# Shaping a Minibinder Against an Oxidoreductase

The target was an oxidoreductase, or possibly one domain of it. Its binding site combined two helical stretches, one carrying Tyr58 and the other Ile82, Lys85 and Val86, with a neighbouring strand and a loop bearing Arg51 and Glu54.

Target sequence: MSRYTITVTGQGRSDPEAIIGYDPPLRTYFLQAFPHQETDEPGLWLGTHDRAFETLGYLRHAAIARGYHFMPLPAEVSSKLIEDKVAAGTAARVGLA

Starting binder sequence: SVMSELERWLKERGIEFMAIQGGNFVEAVLHKRHGKGLLQIVLTLRNDKIVEYDSPRPLEKLSPENREEIEKLVKEIREFLKEARARQ

Co-folded model of the target and the binder:
């Protein structure tokens, strides 16, 4: 599972320590931002269900739909996240055989 | 470009194509009407080759028929891409 720190902005606030990653068991990219002070549960949490966001574009659009945005990811970050999806797909096919 | 040729080829077949570059990869989403439903296919490509594909929606889970349709389409796309790469 890869995780990278990014800045998420929206709804009049900014989180410079938001987390973007890929969750291989759920086959989804995920985004976590704005943790609640009392519970540490993210106030914005995308990618909590099986295959929720199978492309980075889907994840970005889901954030935008909720009034949040993040800058285009550095190419190296995008490549590593997508490599994790590709690797998880290969492992699942081998596991099913 | 090979991706522009693919988009045109799919559009001629009534298949919507939405693709975004991500580093060394292209992630693409295809929407195809099939029967009364909508088939969604996610492709991941590197160097104009499909390196992974999946169906992102649990509610459209694989009936044998829908799985066969997806596999057929992916095979046709691989053949198209191979020919397109050869033309450069």
């Amino acid at each position: 599972m890869s995780r990278y720190t990014i800045t998420v902005t929206g709804q009049g606030r900014s989180d410079p320590e938001a987390i973007i990653g890929y969750d291989p068991p759920l086959r989804t990219y995920f985004l976590q931002a704005f943790p609640h002070q009392e519970t540490d549960e993210p106030g914005l949490w995308l990618g909590t269900h099986d295959r929720a966001f199978e492309t980075l574009g889907y994840l970005r659009h889901a954030a935008i739909a909720r009034g949040y945005h993040f800058m285009p990811l550095p190419a190296e970050v995008s490549s590593k996240l997508i490599e994790d999806k590709v690797a998880a797909g290969t492992a699942a096919r081998v596991g099913l055989a | 470009s090979v991706m522009s040729e693919l988009e045109r080829w799919l559009k001629e077949r009534g298949i919507e194509f939405m693709a975004i570059q991500g580093g060394n990869f292209v992630e693409a989403v295809l929407h195809k009407r099939h029967g009364k439903g909508l088939l969604q296919i996610v492709l991941t490509l590197r160097n104009d080759k499909i390196v992974e594909y999946d169906s992102p929606r649990p509610l459209e889970k694989l009936s044998p028929e829908n799985r066969e349709e997806i596999e057929k389409l992916v095979k046709e796309i691989r053949e198209f891409l191979k020919e397109a790469r050869a033309r450069q």

The 88-residue binder met this site mainly through its strands. Each step tested one change against the baseline, the best design up to that point. All structures and binding outcomes here were computed, not measured.

## The binder's strands and adjoining loops

Step 1 was E27Q. In the binder's second strand, Glu27 formed a salt bridge with target Lys85, hydrogen-bonded to Tyr29 and the backbone of Leu56, and lay against Tyr29, Thr55 and Ile82. The mutation was predicted to compromise affinity. The binder docked differently, with Gln27 only grazing target Met1, Pro24 and Pro25. Glutamine has nearly the shape of glutamate but no charge, which suggested that the charge helped hold the original pose.

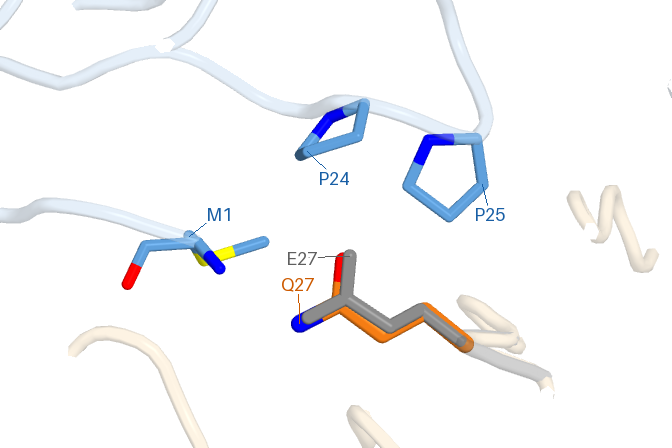
Close-up of E27Q near target Met1, Pro24 and Pro25, with the old side chain in gray, the new one in orange and target residues in blue. Throughout, dashed lines are the polar contacts of just the one model drawn; the discussion ignores those that don't recur across predictions.

Step 2, I20F, altered a first-strand isoleucine that just brushed target Gly57. In the modelling, it appeared to compromise binding severely. No reliable pose emerged, so there were no new contacts to read. An aromatic ring may have been too bulky so near the target's helix.

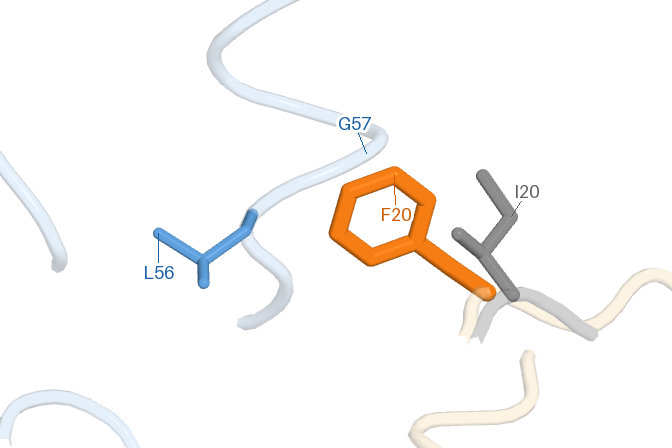
I20F, overlaid on the baseline pose, beside target Leu56 and Gly57.

Step 3 made P56A in a binder loop, where the proline lightly touched target Arg51 and Glu54. The variant looked like a worse binder than the baseline in the prediction. It took another pose, with Ala56 against target Phe30. Proline restricts the backbone, so its value may have lain in shaping the loop.

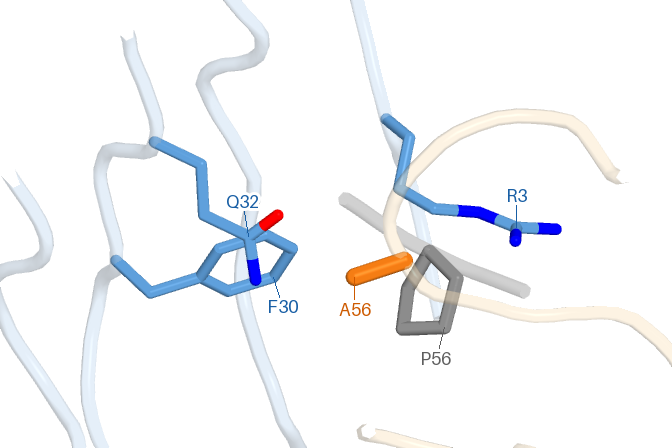
P56A with target Arg3, Phe30 and Gln32.

Step 4 returned to binder Glu27, the partner of target Lys85, Tyr29 and Leu56, with E27M. On introducing it, we saw looser predicted binding. The pose shifted, and Met27 rested on target Met1, Pro24 and Pro25. Methionine is long and flexible, but presumably could not replace the polar bonds of a carboxylate.

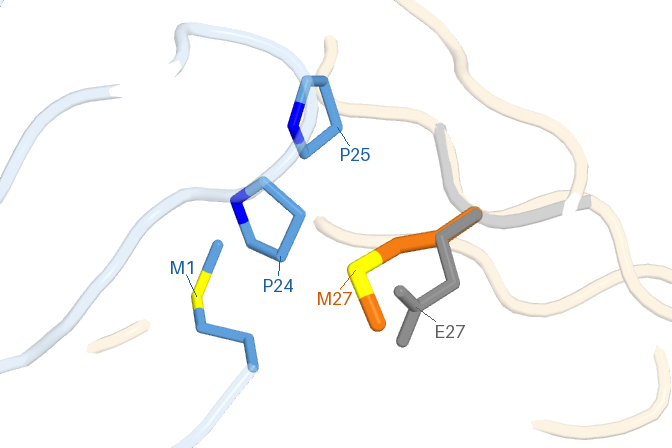
E27M with target Met1, Pro24 and Pro25.

Step 5 was D54Y, in the fourth strand. Binder Asp54 formed a salt bridge with target Arg51 while sitting near the like charge of target Glu54. The mutation sharply reduced predicted affinity, and the complex could not be placed with confidence. Losing the salt bridge and adding a large ring probably outweighed any relief from repulsion.

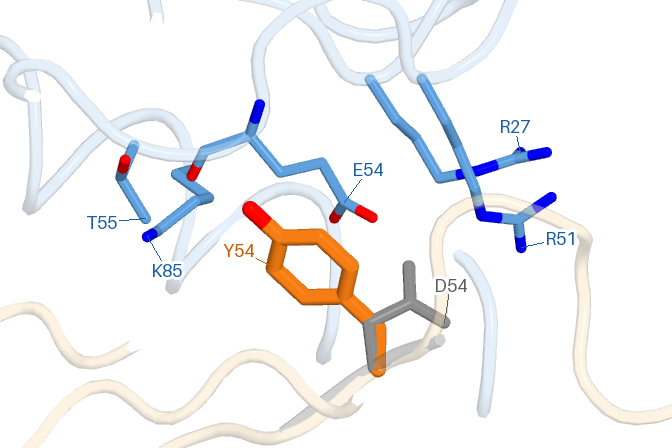
D54Y, overlaid on the baseline pose, among target Arg27, Arg51, Glu54, Thr55 and Lys85.

Step 6, E27I, put a branched hydrocarbon in place of the binder glutamate that bonded to target Lys85, Tyr29 and Leu56. By the calculation, it appeared to weaken binding. The binder again moved, leaving Ile27 in faint contact with target Pro25. Although the original site included nonpolar Ile82, hydrophobic character alone seemed insufficient there.

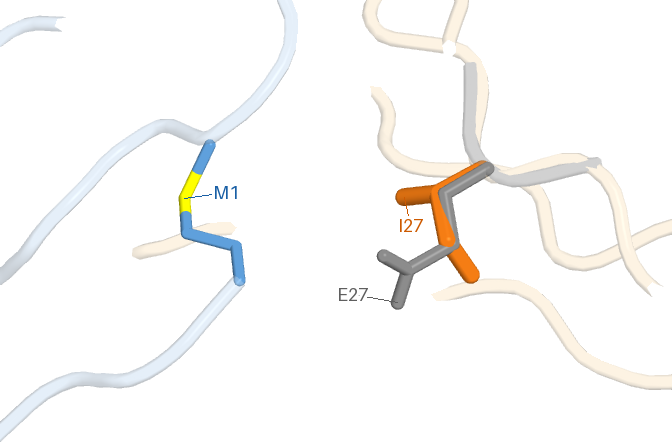
E27I with target Met1.

Step 7 shortened a fourth-strand side chain with E52D. Binder Glu52 had rested on target Val86. The variant looked like a better binder than the baseline in the model, and it was carried forward. Asp52 kept the Val86 contact and added a salt bridge with target Arg27. The charge was the same, so the shorter side chain probably placed it better.

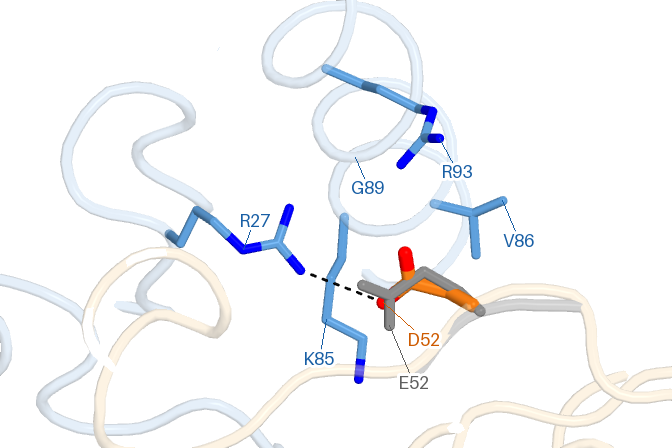
E52D with target Arg27, Lys85, Val86, Gly89 and Arg93.

## Around the target's helices and the Arg51 loop

Step 8 was G23L, at a binder loop glycine that skimmed target Ala75, Ser78 and Ser79. With this change, we saw much looser predicted binding. The pose changed, and Leu23 found no lasting contact with the target. The loop may have needed glycine's small size to approach the helix, or its backbone freedom to turn.

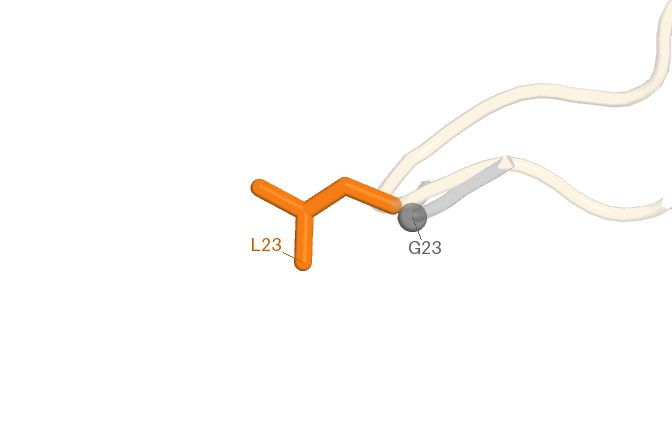
G23L, with no target residue near enough to be drawn.

Step 9, E27F, placed a ring where binder Glu27 lay against target Tyr29, Thr55 and Ile82 and paired with Lys85. The mutation was predicted to compromise affinity heavily, and no dependable pose was found. Like the other replacements here, phenylalanine lacked the negative charge, and its rigid bulk may explain the larger penalty.

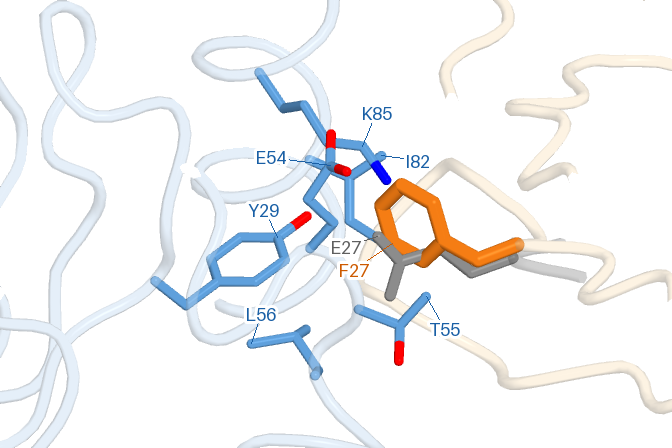
E27F, overlaid on the baseline pose, among target Tyr29, Glu54, Thr55, Leu56, Ile82 and Lys85.

Step 10 made P58Y at a binder loop proline that leaned on target Arg51. In the computation, it appeared to boost binding, and it joined E52D in the baseline. The new tyrosine lay against target Asp50. Elsewhere, binder Gln40 gained a hydrogen bond to the target's Tyr58 and binder Glu60 gained a salt bridge to Arg51, while binder Ser55 lost its backbone hydrogen bond to that arginine. The benefit may therefore have come from local resettling as much as from the ring itself.

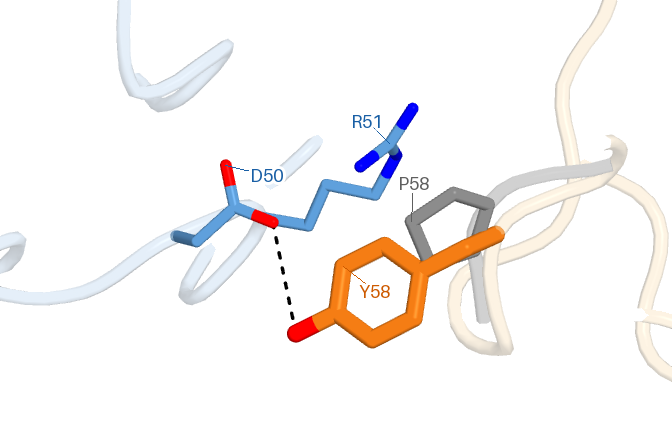
P58Y with target Asp50 and Arg51.

Step 11 was F25L, in the second strand. Binder Phe25 spread across target Ser79, Ile82, Glu83 and Val86. The variant looked like a far worse binder than the baseline in the prediction. Leu25 reached only Ile82 and Glu83. Binder Asn24 lost its backbone hydrogen bond to Ser79, and binder Thr44 lost its hold on Lys85. New packing appeared against target Thr55 and Leu56, but seemingly did not compensate. The broad ring had probably helped seat the binder along this helix.

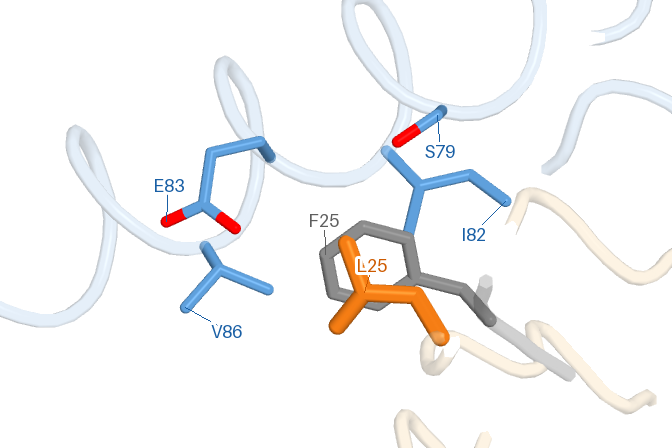
F25L with target Ser79, Ile82, Glu83 and Val86.

Step 12, M18W, enlarged a first-strand methionine that had no persistent target contact. Once it was introduced, we saw far looser computed binding. Trp18 made no lasting contact either, while binder Gln40 lost its hydrogen bond to target Tyr58 and binder Asp54 stopped packing against target Glu54. The contacts did not explain how the change caused so large a drop.

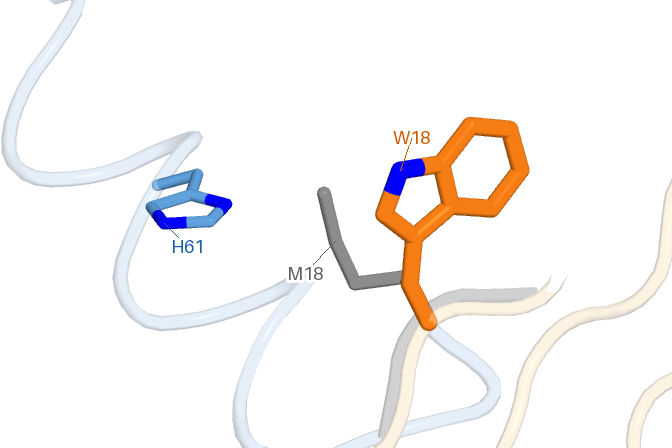
M18W with target His61.

Step 13 was D54N. Binder Asp54 now lay against target Arg51 and Glu54, attracted by the first and close to the like charge of the second. The mutation lowered predicted affinity. Asn54 hydrogen-bonded to target Glu54, but the salt bridge was gone, as was the bond from binder Gln40 to target Tyr58. Together with D54Y, this suggested that the negative charge was worth keeping despite its acidic neighbour.

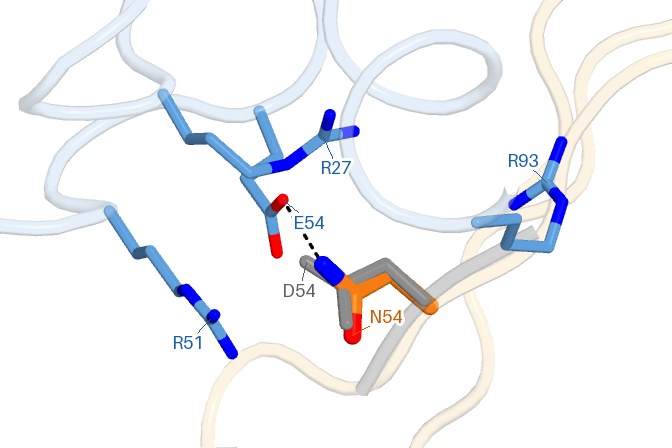
D54N with target Arg27, Arg51, Glu54 and Arg93.

Step 14, F25K, exchanged the binder ring covering target Ser79, Ile82, Glu83 and Val86 for a flexible, charged chain. In the modelling, it appeared to compromise binding. The binder docked differently, and Lys25 held no consistent contact. Lysine might in principle have paired with Glu83, but like leucine it lacked the flat surface that seemed to suit this patch.

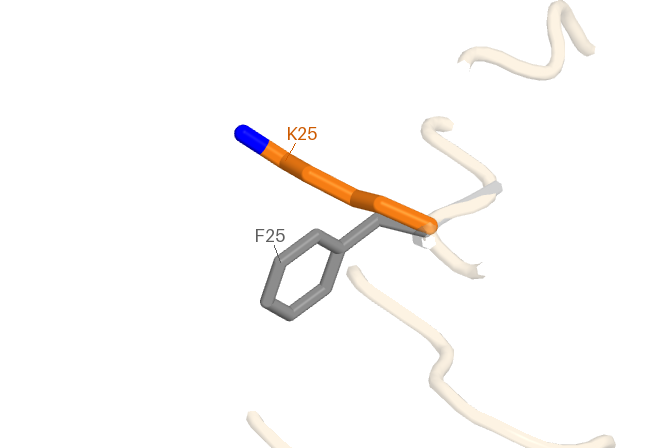
F25K, with no target residue within drawing range.

## The target's Tyr58

Step 15 made Q40E in the third strand, where binder Gln40 hydrogen-bonded to target Tyr58. The variant looked like a better binder than the baseline in the calculation, and the change was retained. Glu40 kept the hydrogen bond and also packed against the tyrosine. A carboxylate is a stronger acceptor than an amide, which may have favored a closer pairing with the tyrosine's hydroxyl.

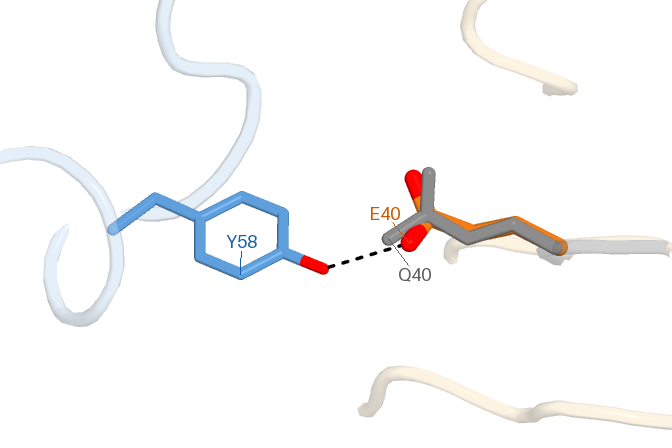
Q40E with target Tyr58.

Step 16 was V29M, at a second-strand binder valine that rested on the same target tyrosine. When we introduced it, predicted binding became much looser. Met29 still touched Tyr58, but binder Glu40 lost its hydrogen bond there. Binder Asp52 and Asp54 also lost their packing against target Val86 and Glu54, respectively. The longer side chain may have nudged the sheet out of position.

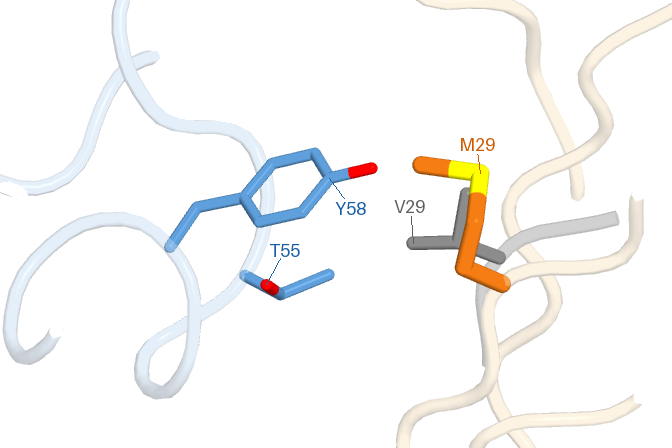
V29M with target Thr55 and Tyr58.

## The interface as a whole

The best design combined E52D, P58Y and Q40E, and its predicted binding was far better than that of the starting design.

Final binder sequence: SVMSELERWLKERGIEFMAIQGGNFVEAVLHKRHGKGLLEIVLTLRNDKIVDYDSPRYLEKLSPENREEIEKLVKEIREFLKEARARQ

In its confidently modelled interface, binder Asp54 formed salt bridges with both target Arg27 and Arg51, and binder Tyr53 made a backbone hydrogen bond to Arg93. The contacts of binder Tyr58 and Glu60 seen in step 10 were no longer evident, which left the structural basis of that gain uncertain.

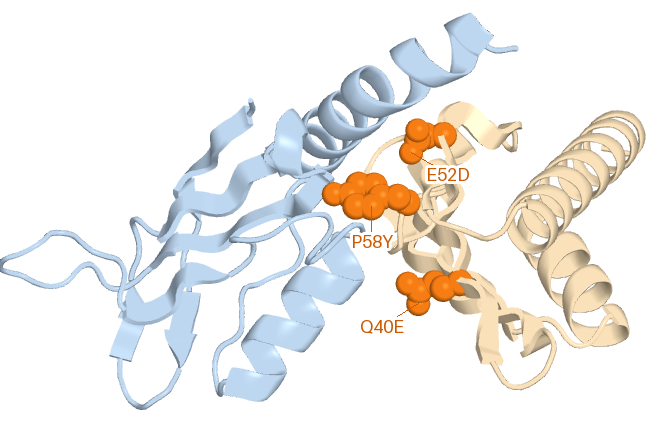
The whole final complex, with the target in pale blue, the binder in pale orange and the side chains that differ from the start as orange spheres.

The predictions favored acidic binder residues at well-defined places: Glu27 facing target Lys85, Tyr29 and the Leu56 backbone, the short Asp52 facing Arg27, Asp54 facing Arg27 and Arg51, and Glu40 facing Tyr58. For packing, they favored the broad ring of binder Phe25 on the helix around target Ile82 and the compact binder Val29 against target Tyr58. Binder Asn24, Val42, Thr44 and Val51 added contacts but were never varied. In the binder's loops, proline was preferred to alanine at position 56, and tyrosine to proline at 58.

The predictions argued against removing the charge from binder position 27 or 54, replacing the ring at 25 with leucine or lysine, and adding bulk at 18, 20, 23 or 29, even where the original residue made little or no contact with the target.